# Designing a minibinder for a bacterial transglycosylase SLT domain-containing protein

Target sequence: MSCYNEMGNGMPQIAWGAKVSPAFKKKVIDICEKLDCNPDYLMAAIALESGETFSPKTKNHFSGGTGLIQFMPSTAQGLGTSIADLEAMTAVEQLDWVFKYLQSQKGKFKTVADLYMTIVWPPAVGKPDDTPIFKKGSLQYEQAAGLDCDGDGTVTKAEAAVLVEARLHKGLRPGYLG

Starting binder, 72 residues: LRFLITHGYRQHPKIFQYLQNNLEDPELRRYYKQVRKIVDELDATSDEKKIKSLMKRLIKLLQKVIRVIASQ

The site centers on target residues E142 to C149 and the helix carrying V162, L163, A166, R167 and K170, with E49, E52, F62 and Y116 around them. The binder meets it mainly with helices 2 and 4, while helix 1 lies near target F62. All structures and binding effects here are predicted by computer, and none is measured.

## Around target F62 and Q143 to G146

What follows from changing the binder's I to E at position 5 and G to E at position 8? I5 rests against target F62, and the backbone of G8 hydrogen-bonds to target Q143. The mutant is predicted to impair binding. Both glutamates only graze F62, the G8 bond goes, and binder N21, N22 and L62 lose contacts elsewhere. Charged side chains probably make poor partners for this aromatic ring.

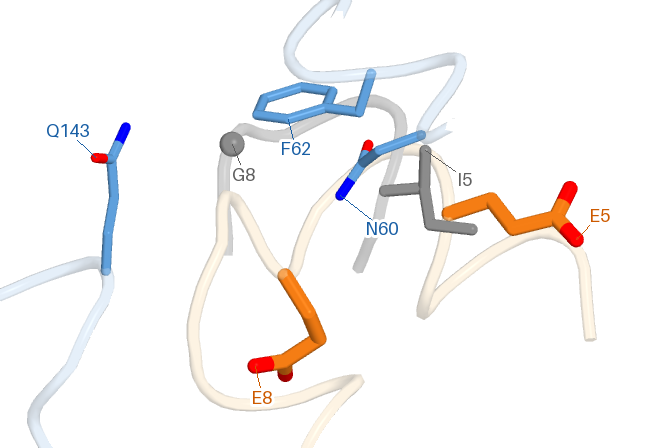
I to E at position 5 and G to E at position 8 near target N60, F62 and Q143, with old side chains gray, new ones orange and target residues blue, as in all close-ups. Here and below, any dashes link polar atoms that lie close in one sampled model; the text counts only contacts that most of the models share.

How does the binder fare with T to S at position 6, N to H at 21 and L to R at 62? T6 brushes target F62, and L62 lies on target G146. N21 touches target E52 and hydrogen-bonds to R167 and, through its backbone, K170. The calculation strongly disfavors the mutant and finds no reliable pose. Histidine may not reproduce asparagine's bonding, or arginine may be too polar for leucine's place.

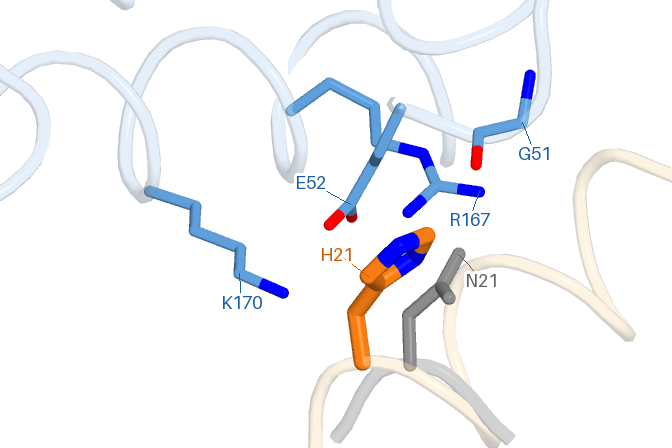
N to H at position 21, overlaid on the earlier pose, with target E52, R167 and K170.

What about H to Y at position 12, N to H at 21 and Q to V at 63? H12 sits on target A144 and hydrogen-bonds to the backbone of A145 and G146. Q63 bonds to the target backbone at A145, G146 and D148, and N21 to R167 and K170. This set is predicted to be very damaging, leaving the binder's placement uncertain. Valine cannot make side-chain hydrogen bonds, one plausible cause among several.

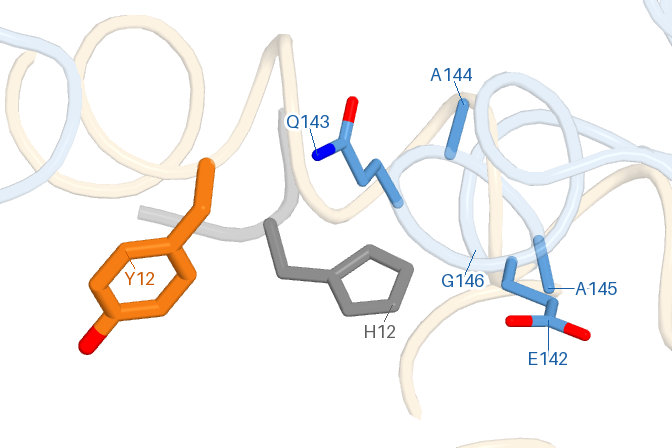
H to Y at position 12, overlaid on the earlier pose, beside target E142 to G146.

Suppose Q becomes F at position 11 and H becomes D at 12? Q11 contacts target A144 and L147 and shares a backbone hydrogen bond with Q143, while H12 holds the adjoining target backbone. Predicted binding falls sharply, and no convincing complex forms. Aspartate is a poor hydrogen-bond donor, and phenylalanine may crowd its neighbors.

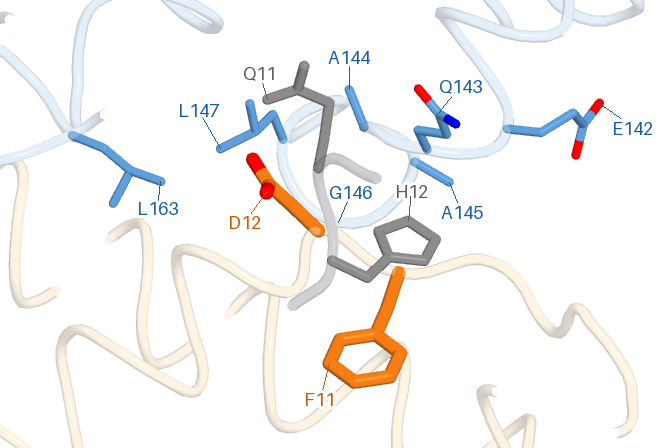
Q to F at position 11 and H to D at position 12, with target Q143 to L147.

## The helix bearing target V162, and the rim of the site

What is the effect of I to A at position 59 with I to F at 69? These helix 4 isoleucines lean on target A145 and V162, respectively. The pair is predicted to impair binding severely, with no dependable pose. Alanine may leave a gap, or phenylalanine may need more room than it has.

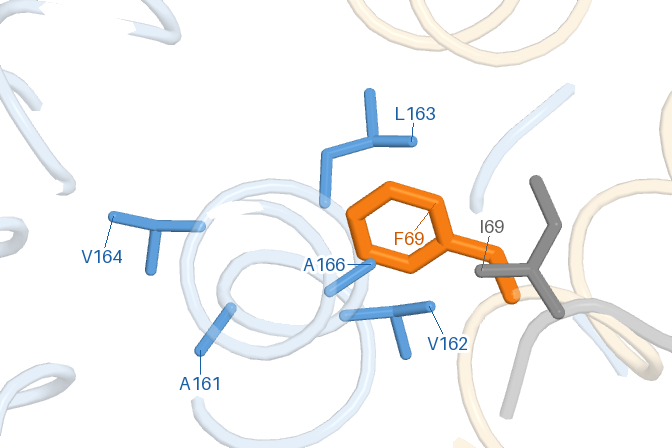
I to F at position 69, overlaid on the earlier pose, near target V162, L163 and A166.

How do G to M at position 8 and Y to E at 18 play out? G8 bonds to target Q143, and Y18 lies across target L163, A166 and R167. The mutant is heavily disfavored by the calculation, which cannot place it with confidence. Glutamate might seem a partner for R167, but it probably cannot replace the ring's broad nonpolar surface.

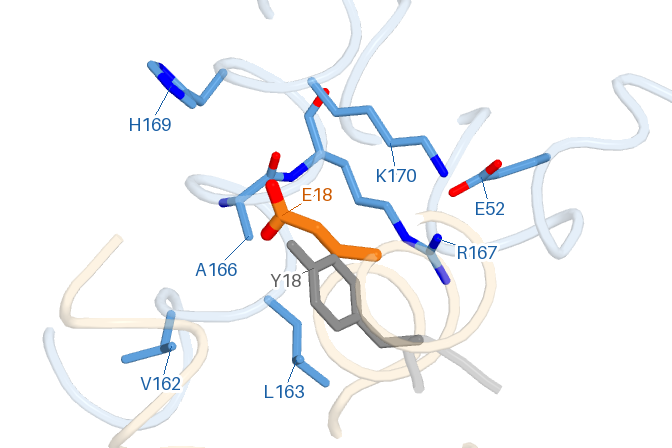
Y to E at position 18, overlaid on the earlier pose, with target L163, A166 and R167.

And G to A at position 8 with Y to I at 9? Next to the G8 bond with target Q143, the loop residue Y9 touches target E142. The changes are predicted to be highly damaging, and the pose becomes unreliable. Glycine may allow a turn out of helix 1 that other residues resist, though losing tyrosine could matter as much.

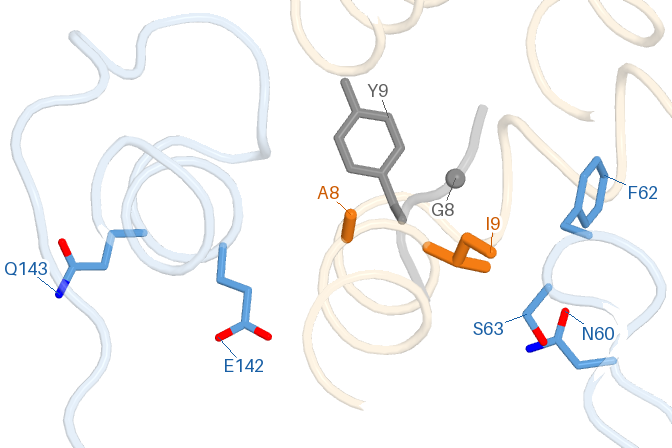
G to A at position 8 and Y to I at position 9, near target F62, E142 and Q143.

What comes of I to Y at position 5 and L to M at 62? I5 contacts target F62, and the binder's L62 contacts target G146. This mutant is predicted to improve binding and becomes the best design so far, carrying both mutations forward. Y5 reaches target N60 as well as F62, M62 stays on G146, and binder H12 gains contact with Q143. The larger aromatic side chain plausibly covers more of the rim, but its contribution cannot be separated from methionine's.

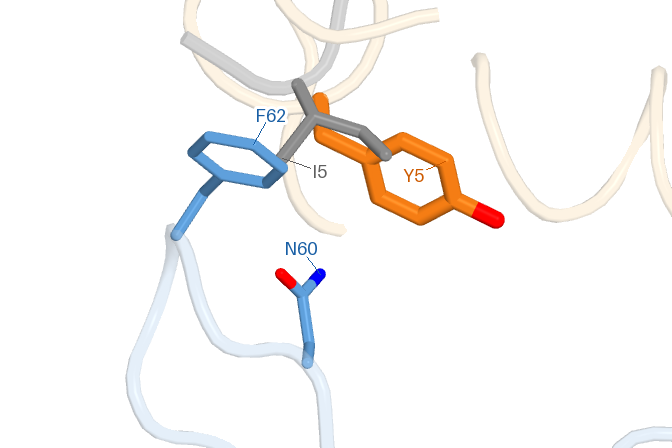
I to Y at position 5, with target N60 and F62.

## Along the binder's helices 2 and 4

What happens with Y to S at position 18 and N to S at 21? Between them, Y18 and N21 engage target E52, L163, A166, R167 and K170. The calculation rates the mutant far below the best design so far and yields no trustworthy pose. Serines are probably too short to span this surface.

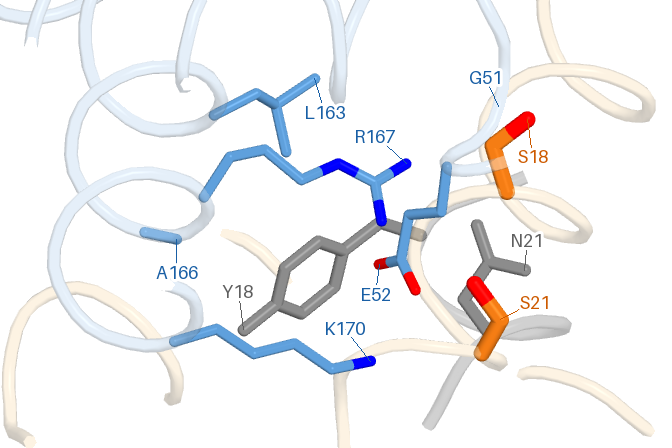
Y to S at position 18 and N to S at position 21, overlaid on the earlier pose, with target E52, L163, R167 and K170.

Where do T to K at position 6, Q to H at 11 and I to V at 59 lead? T6 now rests on target F62, Q11 on A144 and L147, and I59 on A145. They are predicted to impair binding greatly, with no clear docking arrangement. A changed fit at 11 or 59 could be responsible, but the three effects are entangled.

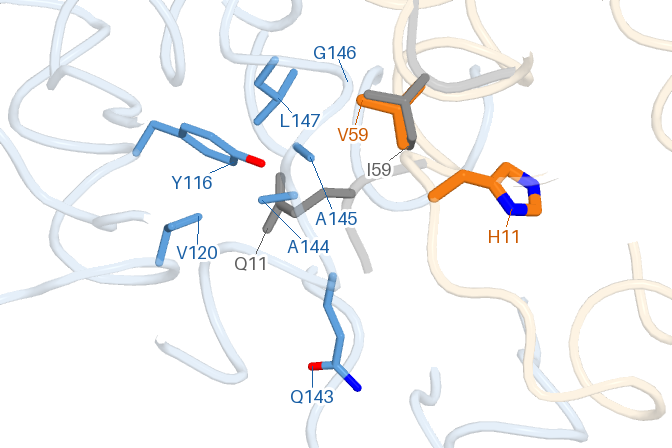
Q to H at position 11 and I to V at position 59, overlaid on the earlier pose, near target A144, A145 and L147.

What of Q to K at position 20, K to R at 52 and M to L at 62? Only M62 steadily touches the target, at G146. The combination is disfavored by the calculation. Leucine keeps that contact and the other two remain off the target, so the contacts do not explain the decline.

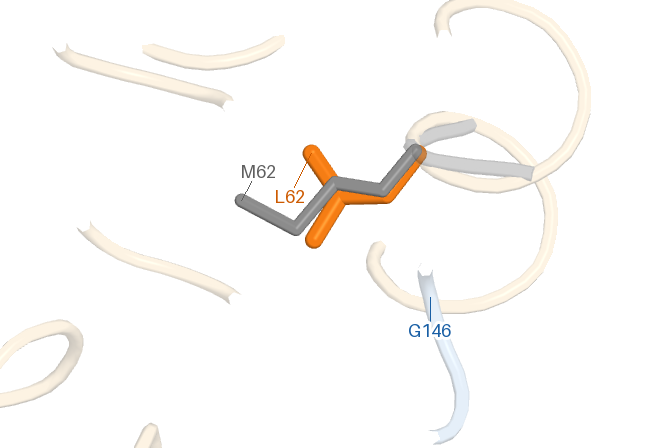
M to L at position 62, beside target G146.

How does the design respond to R to E at position 10, M to I at 62 and Q to L at 63? R10 skims target M72, M62 lies on G146, and Q63 bonds to the backbone at A145, G146 and D148. The mutant is predicted to be very damaging to binding and has no credible pose. Like valine earlier, leucine lacks glutamine's amide, which may leave target backbone groups without partners.

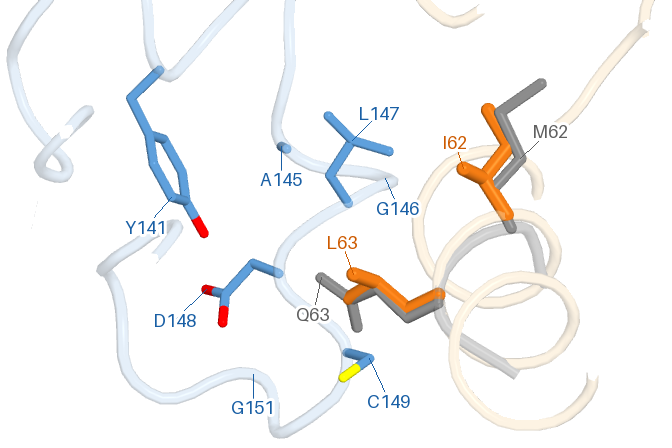
M to I at position 62 and Q to L at position 63, overlaid on the earlier pose, with target A145 to C149.

What if K becomes V at position 14, Y becomes D at 18 and I becomes E at 69? K14 touches target L48, forms a salt bridge with E49 and hydrogen-bonds to Y116. Y18 and I69 cover the target helix from V162 to R167. Predicted binding is much weaker. The binder adopts a different pose, in which none of the new residues keeps a steady target contact. Removing a charge pair while putting acids against nonpolar surface likely undermines the original arrangement.

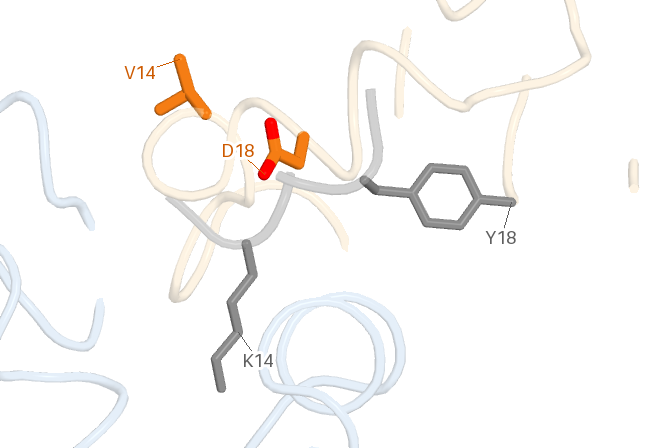
K to V at position 14 and Y to D at position 18, with the old binder overlaid on the new pose and no target residue near enough to draw.

## Around target G146 and L147

What results from H to L at position 12 and I to Y at 66? H12 contacts target Q143 to G146, and I66 nestles among target L147, C149, V162 and L163. The calculation strongly disfavors this pair. Y66 keeps those neighbors and adds a hydrogen bond to the backbone of target E159, while binder Y5 gains one to N60 and I69 reaches L163. However, L12 loses histidine's hydrogen bonds, binder I15 and M62 lose contact with G146, and T6 with F62. The gains apparently cannot offset a looser hold around G146.

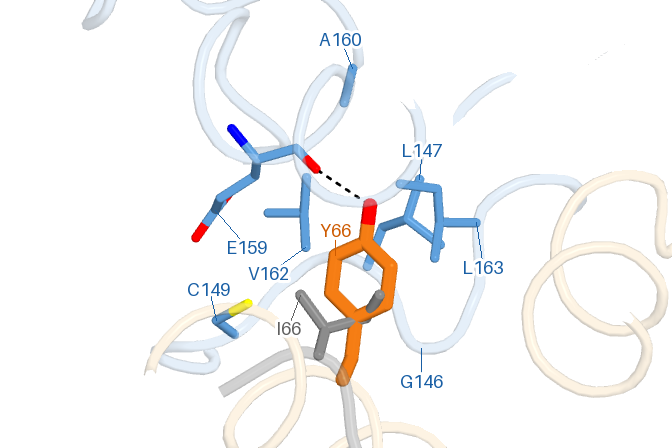
I to Y at position 66, among target L147, C149, E159, V162 and L163.

How about R to Y at position 2, H to R at 12 and Q to L at 17? R2 lightly touches target F62, Q17 grazes L48 and R167, and H12 bonds to A145 and G146. The mutant is predicted to impair binding badly, and its position is unresolved. Arginine can donate hydrogen bonds, so if position 12 is the cause, histidine's compact shape probably matters too.

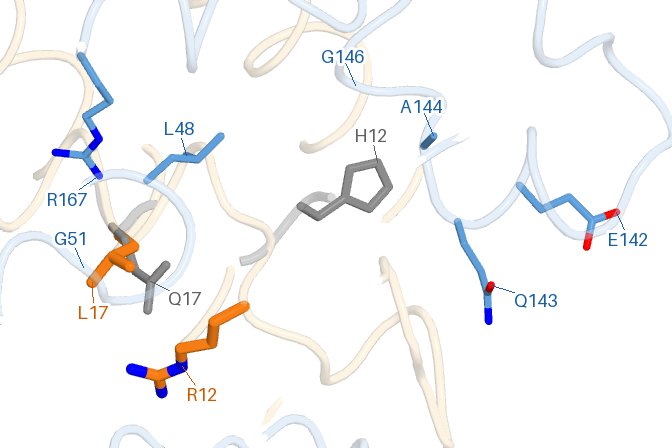
H to R at position 12 and Q to L at position 17, overlaid on the earlier pose, with target L48, A144, G146 and R167.

What do Y to R at position 18 and I to L at 59 do? Y18 covers target L163, A166 and R167, and I59 meets A145. A large loss of binding is predicted, without a settled pose. Arginine lacks the aromatic ring and may be repelled by R167, although the change at 59 could also contribute.

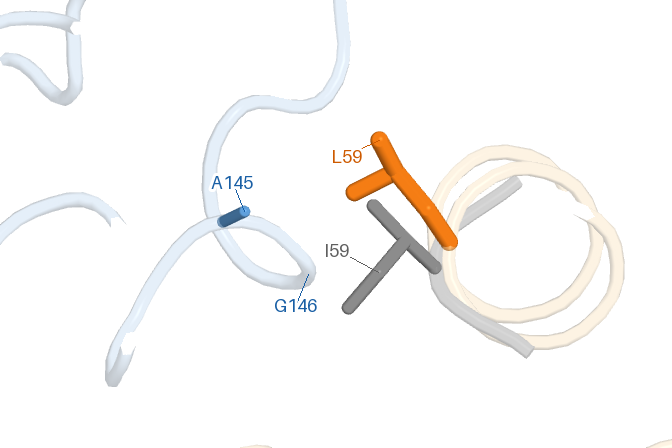
I to L at position 59, overlaid on the earlier pose, with target A145 and G146.

What is the outcome of T to K at position 6, K to E at 56 and M to L at 62? T6 touches target F62, M62 touches G146, and K56 has no lasting target contact. The combination is predicted to be advantageous and becomes the best design so far. L62 stays on G146, while neither K6 nor E56 steadily meets the target, so the contacts leave the gain unexplained. The mutations at 6 and 62 each appeared in a disfavored mutant, showing that a group's result need not apply to every member.

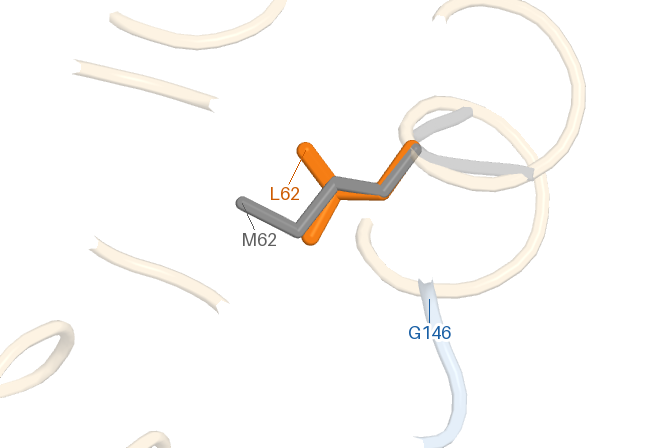
M to L at position 62, next to target G146.

## What the target wants from a binder

The best design overall is this one: LRFLYKHGYRQHPKIFQYLQNNLEDPELRRYYKQVRKIVDELDATSDEKKIKSLMERLIKLLQKVIRVIASQ

It differs from the start by I to Y at position 5, T to K at 6 and K to E at 56. The calculation ranks it far above the starting binder and is confident of its interface.

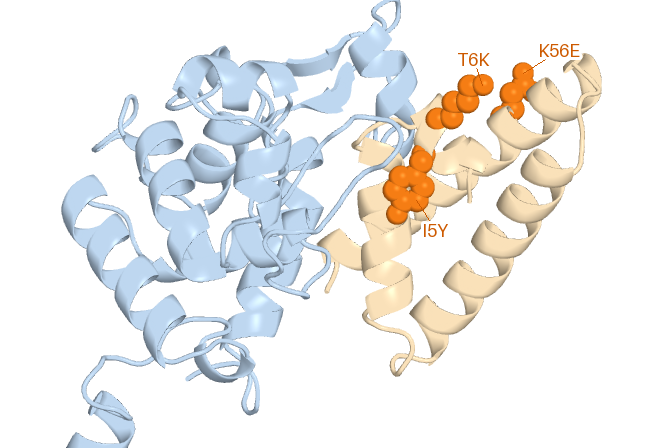
The whole final complex, with the target pale blue, the binder pale orange and the side chains that differ from the start as orange spheres.

Because mutations always come in groups, the preferences at single positions are inferences. The predictions favor polar side chains that fit the target's exposed backbone from A145 to C149, as binder H12, Q63 and R67 do. They also favor keeping K14 opposite target E49 and Y116, and N21 and N22 by target R167 and K170.

For packing, they favor an aromatic Y18 over target L163, A166 and R167, with aliphatic I15, I66, I69 and A70 against the patch formed by target L147, C149, V162 and L163. Binder Q11 lies against target A144 and L147, I59 against A145, and leucine or methionine at 62 against G146. At the rim, tyrosine at 5 appears to suit target N60 and F62.

The predictions argue against charged or small residues at 18, nonpolar ones at 63, and replacing binder G8, H12, N21 or I59, since every mutant that does so is disfavored. They also caution against gaining a new contact at the expense of the fit around target G146.